Side-chain swaps in a nanobody against 2-dehydro-3-deoxygalactonokinase

The starting design was a 126-residue nanobody, modelled with its CDR2 and CDR3 loops against helices and loops of 2-dehydro-3-deoxygalactonokinase from Paracoccaceae. All structures and binding effects described here were computed, and none was measured.

Target sequence: MENWLAGSADNAQLRLWHNGTHASEDIALQGAAPDDLMRTRMDRLGISRAVLAGPDGARRPLPCTAMDPQPAAQGLHLLPGLSQASTGEYATATEATTIAGVLKAQPRFDGAICLTGDTTLWAHISAQEVVSITRTGTGKLFHALYGAILPEIDAEFDHALSETLSRPERLMRLTATATSGAGLGALIGAELAAARPWWLGLQVLAFGPLARFVTHALQLQGTAVTEGASDAALLAGLQHAAG

Starting nanobody: QVQLQESGGGLVQAGGSLRLSCAASERIFRDYLIGWFRQGPGKEREFAAAIGSKLGKTYYADSVKGRFTISRDNDKNTVYLQMNSLKPDDTAVYYCAATNRYISSISDLLGAVQYWGQGTQVTVSS

Backbone model:
Amino acid sequence: MENWLAGSADNAQLRLWHNGTHASEDIALQGAAPDDLMRTRMDRLGISRAVLAGPDGARRPLPCTAMDPQPAAQGLHLLPGLSQASTGEYATATEATTIAGVLKAQPRFDGAICLTGDTTLWAHISAQEVVSITRTGTGKLFHALYGAILPEIDAEFDHALSETLSRPERLMRLTATATSGAGLGALIGAELAAARPWWLGLQVLAFGPLARFVTHALQLQGTAVTEGASDAALLAGLQHAAG
Amino acid sequence: QVQLQESGGGLVQAGGSLRLSCAASERIFRDYLIGWFRQGPGKEREFAAAIGSKLGKTYYADSVKGRFTISRDNDKNTVYLQMNSLKPDDTAVYYCAATNRYISSISDLLGAVQYWGQGTQVTVSS
Repeated sequence: MENWLAGSADNAQLRLWHNGTHASEDIALQGAAPDDLMRTRMDRLGISRAVLAGPDGARRPLPCTAMDPQPAAQGLHLLPGLSQASTGEYATATEATTIAGVLKAQPRFDGAICLTGDTTLWAHISAQEVVSITRTGTGKLFHALYGAILPEIDAEFDHALSETLSRPERLMRLTATATSGAGLGALIGAELAAARPWWLGLQVLAFGPLARFVTHALQLQGTAVTEGASDAALLAGLQHAAG
Repeated sequence: QVQLQESGGGLVQAGGSLRLSCAASERIFRDYLIGWFRQGPGKEREFAAAIGSKLGKTYYADSVKGRFTISRDNDKNTVYLQMNSLKPDDTAVYYCAATNRYISSISDLLGAVQYWGQGTQVTVSS
């Protein structure tokens, strides 16, 4: 069996996987460059093949396929992000790798991939390419107002969702209430109003910690939507790149 | 590098009070839910209290509600646990814990913790 390392990094942490395991090791960067840490681990473990997604690196202009590993020193390959010149928006290397993992499992998928997290990335997929993207700040705003604890989907959530989906300008008033349920409903509704070109008339795959709220909201609109597992998709993309 | 550091543990008689401190790095204090877990002799680690970074919302286990108060000191990047009316059953190692991962309820916090402190011993004598 050929040993390999896979990494996904942001500015604070590097997540590592070995030999296709599902469990990751999380390492604080503490100012170190993630590629240097990867190479150090490759040397220590005697591993000659690795892939790394992020945090910085080359970005490929849309439309394009999600995956194009770039060789670096010592058998490390760097996984690029994606850029959209028309809006100045971009997808991170981790997001692009996650999209590649989704499309590896569903190569005929045509529609939108919605990656929720601190921000939400919407990506339109056609003919195995990422055609366009947009990013919303739903997670950042929710966290800033209400913290890490997610509400239940209930009547307050649904009412606020309906209000801002039809009248997104109501967001500022509705978020003045104290409940996190109404607050998240309002944020999701406004997000969907802004992201209509990515879901209206399309099928959607939703991922990440807010996916169940996006899925619920889209189901109320009659949109074909399915949740997937972010970590599984990211790992599938990393394995595809190593492969 | 240490991201969370507890202090303030010790020996106290039943009915007494003690204040625990958790000094956090600036990033963790600013952006993370910070709380306390405790592990008594022969018991599993259990949630005691937590406080949010943005609105300062507080959360308490039923077993400590009304007796413990969690608070933040923004000047010192420190979270405090004021423990009053202490009982022998409060004897435990108290751990500071932090996460910025989304959770559906405070009962999910244990599985979402990203950073643990080293622990501080609290012993309540009868």

Residues are numbered sequentially along each chain, not by an antibody scheme. In CDR3, Tyr102 lay among the target's Phe142, His143, Ala148, Leu150 and Pro209 and hydrogen-bonded to the backbone of Gly139. The binder's Ile103 paired its backbone with the target's Ala148 and Leu150, while its side chain rested on Ile149. On either side, binder Arg101 formed a salt bridge with target Asp26, and binder Ser104 a hydrogen bond with target Arg212. From CDR2, Lys54 and Tyr59 leaned on the target's Ala144 and Ile149, respectively.

Each mutant of the nanobody was made from, and compared with, the best design so far, called the baseline.

1. Y59N replaced the CDR2 tyrosine that rested on the target's Ile149. The mutant was predicted to bind more weakly, and the model could not place it reliably. Asparagine is short and polar, so it probably could not cover a hydrocarbon side chain as the aromatic ring had.

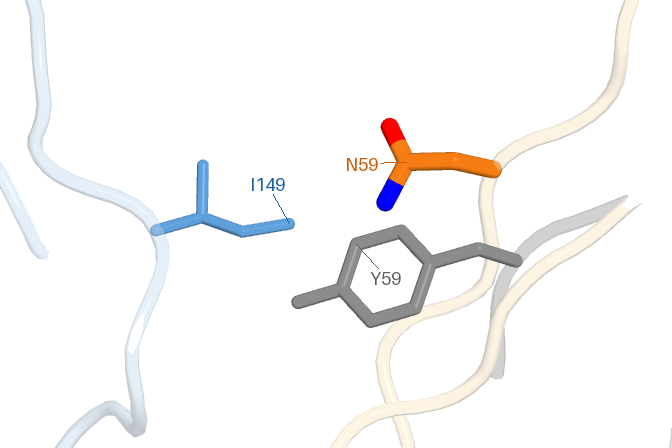
The Y59N swap beside target Ile149, with the old side chain in gray, the new one in orange and the target in blue. In every panel, a dashed line is a polar contact in that particular model; the text counts only contacts that most of the models share.

2. L55G+I103L changed a CDR2 leucine that grazed the target's Leu145 and Tyr146, together with the CDR3 isoleucine lying along Ala148, Ile149 and Leu150. Predicted binding was weaker, with no dependable pose. Glycine can loosen a loop and leucine branches differently from isoleucine, but this mutant alone could not separate those effects.

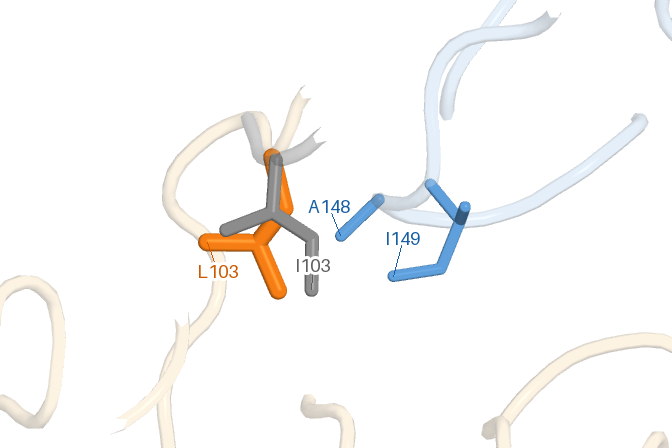
The I103L swap with target Ala148 and Ile149.

3. D31Y put an aromatic ring in CDR1, where the aspartate had only brushed the target's His143. The modelled interaction became much weaker, and its geometry was uncertain. So slight a contact does not explain the loss.

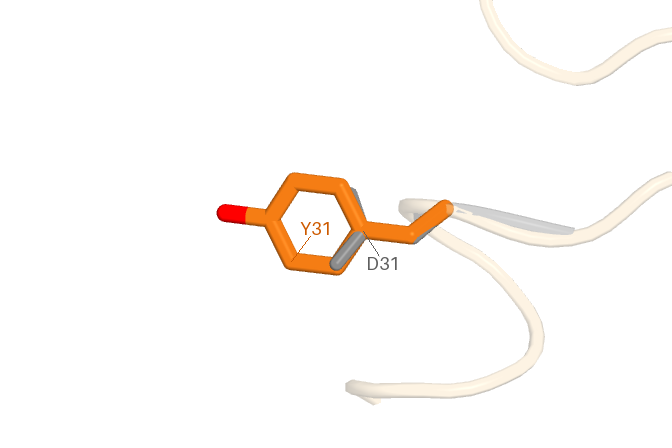
The D31Y swap laid onto the baseline's pose, with no target residue near enough to draw.

4. I103F enlarged the residue that sat on the target's Ile149 and shared backbone hydrogen bonds with its neighbours. By the model, this mutant was far less likely to bind, and no clear pose emerged. The ring may have been too bulky for a place where the backbones must come close.

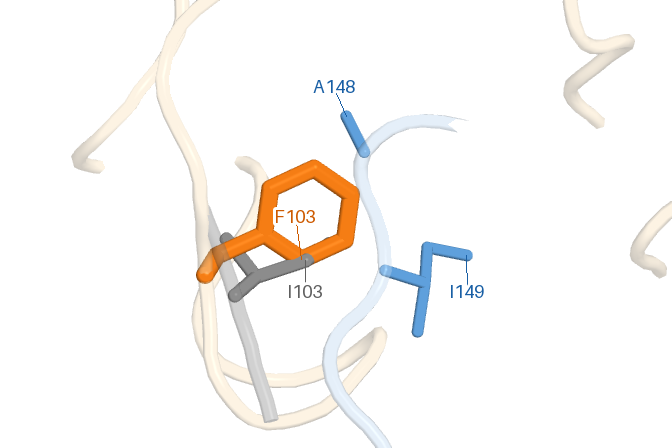
The I103F swap with target Ala148 and Ile149.

5. L55F introduced a ring at the CDR2 position that lightly touched the target's Leu145 and Tyr146. Predicted binding weakened, and the nanobody had no well-defined placement. Added hydrophobic surface helps only if it fits, and a rigid ring may have been awkward at this edge of the interface.

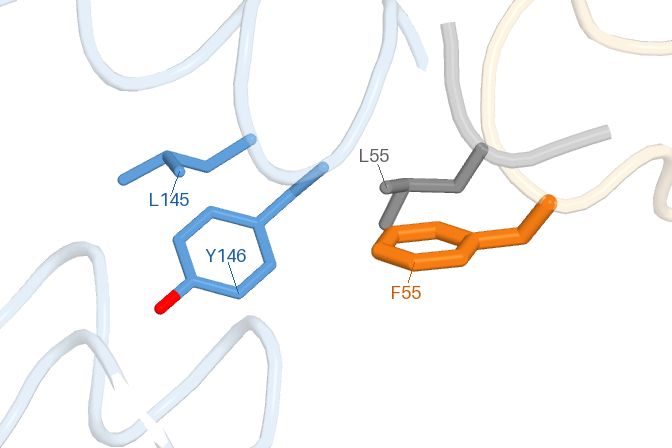
The L55F swap with target Leu145 and Tyr146.

6. L55R gave the same leucine, at the fringe of the target's Leu145 and Tyr146, a long, positively charged replacement. Predicted binding was about the same, so the baseline stood. The arginine hydrogen-bonded to the backbone of Leu145 and lay against Tyr146. The cost of stripping water from a charged group may have offset these new contacts.

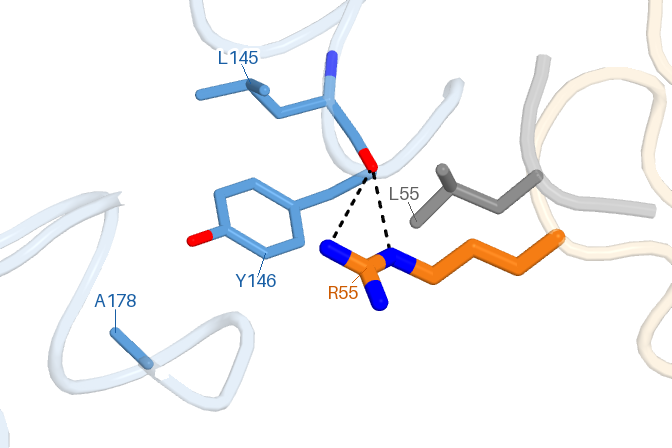
The L55R swap with target Leu145, Tyr146 and Ala178.

7. D31S exchanged the CDR1 aspartate near the target's His143 for a small, neutral residue. The mutant was predicted to bind much more weakly and could not be positioned with confidence. Since small and large replacements had both fared poorly, crowding was an unlikely common cause. The aspartate's charge, or its support of the loop, may have mattered, though the contacts did not show this.

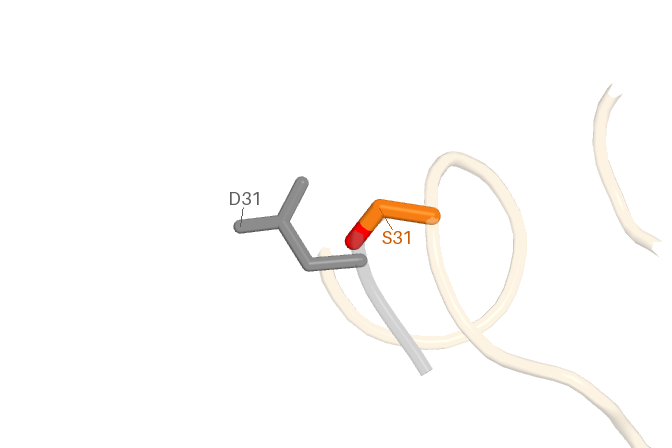
The D31S swap, with no target residue near enough to draw.

8. L55P placed proline in CDR2, where leucine had skimmed the target's Leu145 and Tyr146. The modelled interaction got weaker and lacked a settled pose. Proline restricts the backbone and has no amide hydrogen, so it may have distorted the loop.

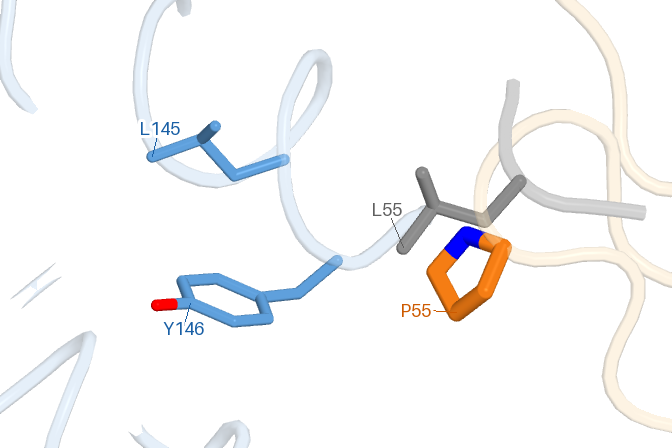
The L55P swap with target Leu145 and Tyr146.

9. I103E+S104Y altered neighbours in CDR3: the isoleucine on the target's Ile149 and the serine hydrogen-bonded to its Arg212. Predicted binding was far weaker, and the pose was unresolved. A charge against a hydrophobic residue and a large ring in a serine's place were both plausible causes, but neither was tested alone.

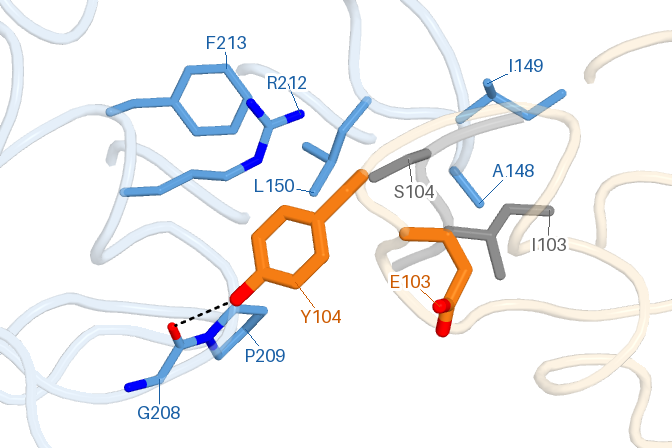
The I103E+S104Y swaps with target Ala148, Ile149, Leu150, Gly208, Pro209, Arg212 and Phe213.

10. I103L, now by itself, moved a branch in the side chain that lay on the target's Ile149. The mutant was less likely to bind, by the model, and had no trustworthy pose. Because the two residues are isomers, shape was the likely issue. Isoleucine branches next to the backbone and favors an extended chain, which would suit pairing with the target's loop.

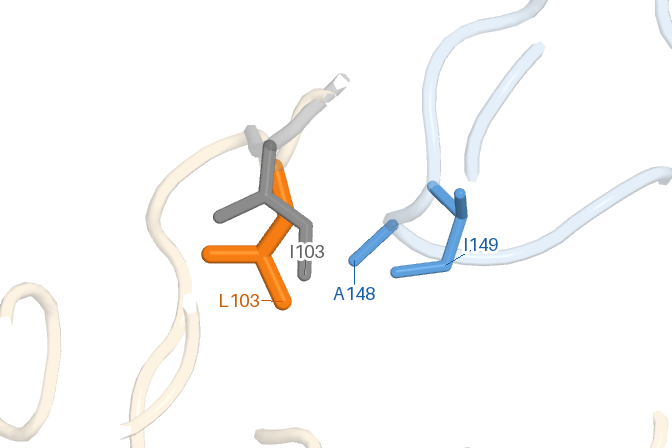
The I103L swap on its own, with target Ala148 and Ile149.

11. L55V+I103W shortened the leucine near the target's Leu145 and Tyr146 and put tryptophan in place of the isoleucine on Ile149. The modelled interaction weakened sharply, leaving no reliable placement. This agreed with phenylalanine's poor showing at position 103, although the valine could have contributed.

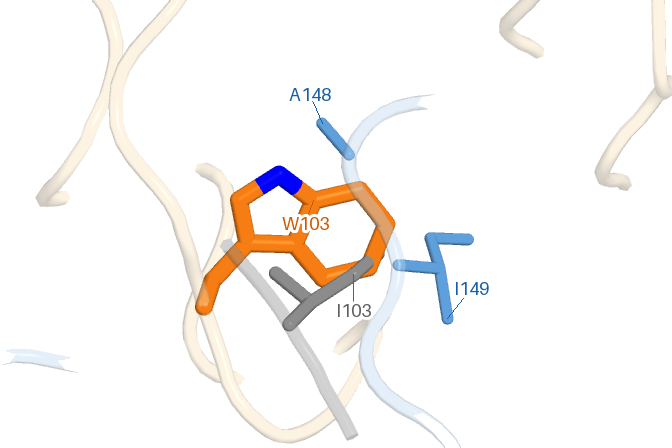
The I103W swap with target Ala148 and Ile149.

12. D31Y+I106L changed the CDR1 aspartate near the target's His143 and a CDR3 isoleucine in slight contact with its Ile149. The mutant was predicted to bind far more weakly, with its position again in doubt. D31Y alone had caused a large loss, so little could be learned about I106L except that it brought no rescue.

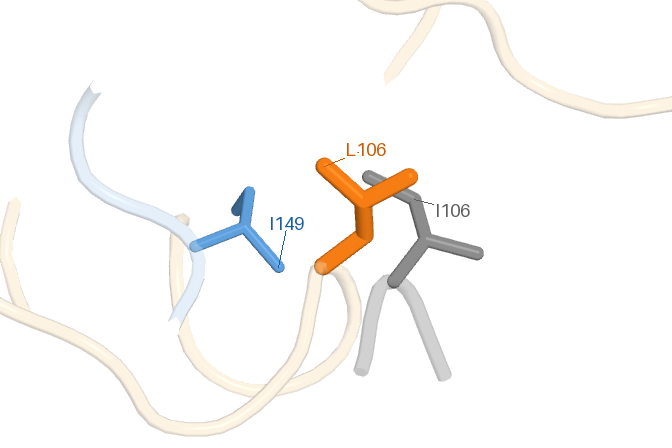
The I106L swap with target Ile149.

13. N100K+S104N replaced two CDR3 residues, an asparagine that just reached the target's His143 and the serine bonded to its Arg212. Predicted binding was stronger, and this mutant became the baseline. Lys100 lay against His143 and hydrogen-bonded to it through its own backbone, while Asn104 kept the bond to Arg212. Lysine's long chain may have supplied useful packing, but the gain could not be assigned to either swap. In this model, binder Arg101 no longer formed its salt bridge with target Asp26.

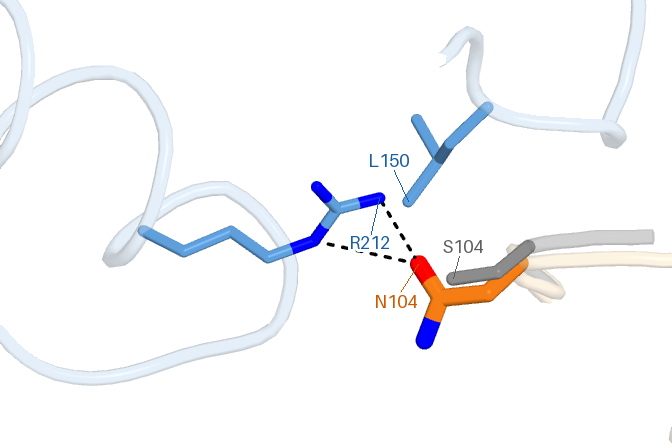
The S104N swap with target Leu150 and Arg212.

14. N104V substituted a hydrophobic residue for the asparagine that hydrogen-bonded to the target's Arg212. By the model, the mutant was much less likely to bind. Valine made only glancing contact with the target's Ile149, Leu150 and Arg212. Serine and asparagine each offer an oxygen to arginine and valine offers none, so the lost hydrogen bond was the likely cause.

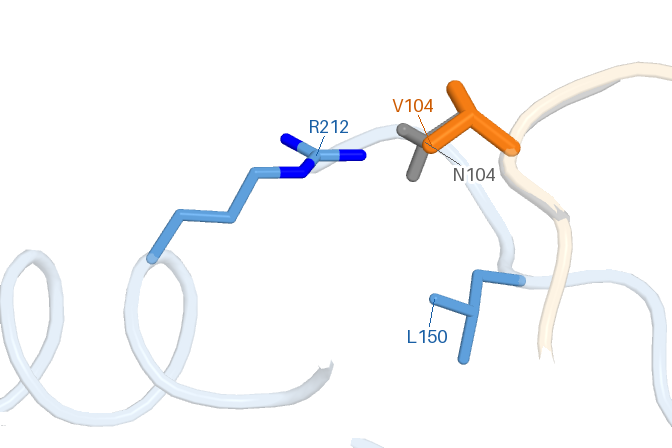
The N104V swap with target Leu150 and Arg212.

15. L55E+R101K changed the leucine beside the target's Leu145 and Tyr146, and the CDR3 arginine that now only grazed its Ala148. The modelled interaction was essentially unchanged, and the baseline was kept. Both new residues made the same faint contacts as the old ones. Unless their effects cancelled, these peripheral positions could accommodate flexible, charged side chains.

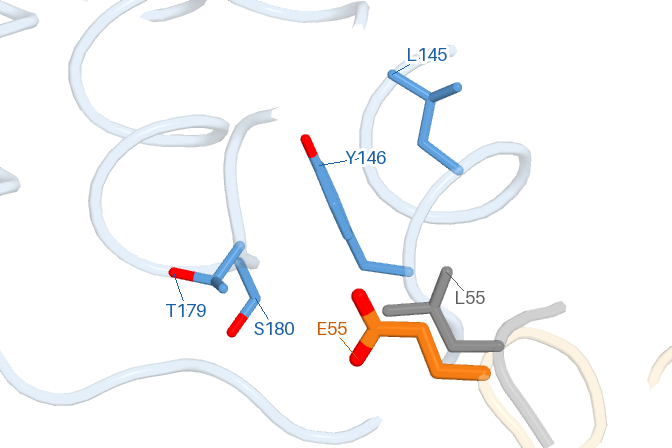
The L55E swap with target Leu145, Tyr146, Thr179 and Ser180.

16. K54P+Y102G replaced the CDR2 lysine, which by now lay across the target's Ala144, Leu145 and Tyr146, and the CDR3 tyrosine nestled among its Gly139, Phe142, His143, Ala148, Leu150 and Pro209. Predicted binding was much weaker, and no convincing pose remained. Glycine would leave the tyrosine's pocket empty and proline could bend CDR2, so either or both may have been responsible.

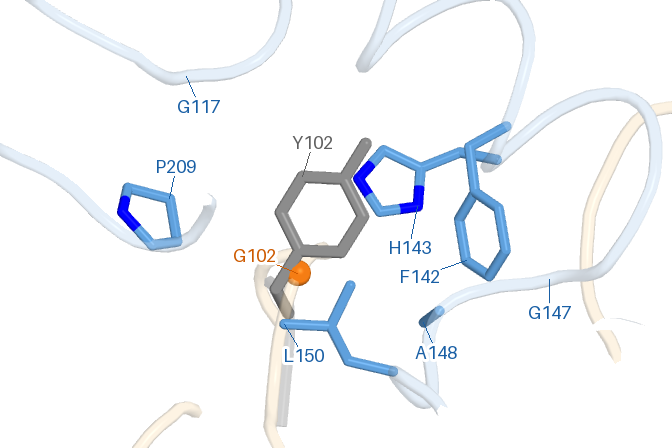
The Y102G swap with target Gly117, Phe142, His143, Gly147, Ala148, Leu150 and Pro209.

17. Y102F removed just the hydroxyl from that tyrosine, the group that hydrogen-bonded to the backbone of the target's Gly139. The mutant was predicted to bind more tightly and became the baseline. The hydrogen bond was gone, but the ring kept its packing partners and also reached the target's Leu210. Elsewhere, binder Arg101 gained a hydrogen bond to target Gln13. In this largely nonpolar pocket, the hydroxyl's bond may not have repaid the cost of burying it.

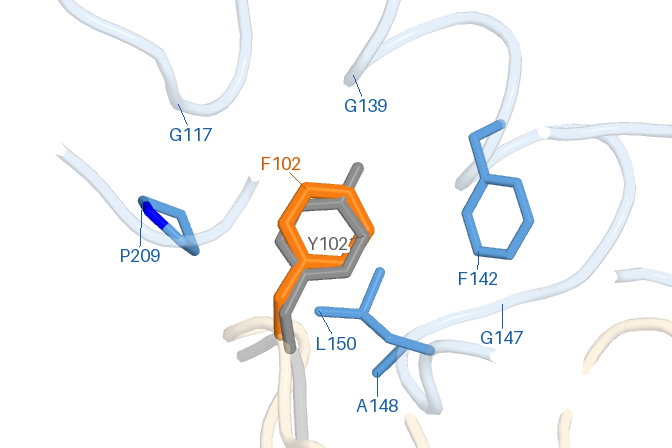
The Y102F swap with target Gly117, Gly139, Phe142, Gly147, Ala148, Leu150 and Pro209.

The best design overall carried N100K+Y102F+S104N. It was predicted to bind far more tightly than the starting nanobody, although the model was only moderately sure of its interface.

Final nanobody: QVQLQESGGGLVQAGGSLRLSCAASERIFRDYLIGWFRQGPGKEREFAAAIGSKLGKTYYADSVKGRFTISRDNDKNTVYLQMNSLKPDDTAVYYCAATKRFINSISDLLGAVQYWGQGTQVTVSS

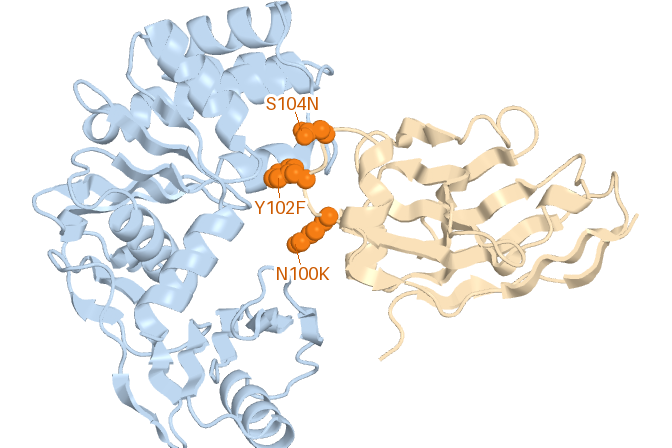
The whole final complex, with the target in pale blue, the nanobody in pale orange and the side chains that differ from the start as orange spheres.

Against this target, the predictions favor an interface carried by binder positions 100 to 104. Position 102 is best served by a nonpolar aromatic ring, phenylalanine over tyrosine, in the pocket formed by the target's Gly139, Phe142, His143, Ala148, Leu150, Pro209 and Leu210. Position 103 favors isoleucine, its backbone paired with target Ala148 and Leu150 and its side chain on Ile149, which binder Leu33 and Tyr59 also cover. Position 104 calls for a small hydrogen-bond acceptor facing target Arg212. Asparagine serves there, in combination with a lysine at 100 against target His143. In CDR2, Lys54 covers the target's Ala144 to Tyr146, while neighbouring position 55 tolerates arginine, and apparently glutamate, without a predicted gain.

The predictions argue against leucine or an aromatic ring at 103, valine at 104, asparagine at 59, and phenylalanine or proline at 55. They also favor leaving the binder's Asp31 in place, even though it hardly meets the target.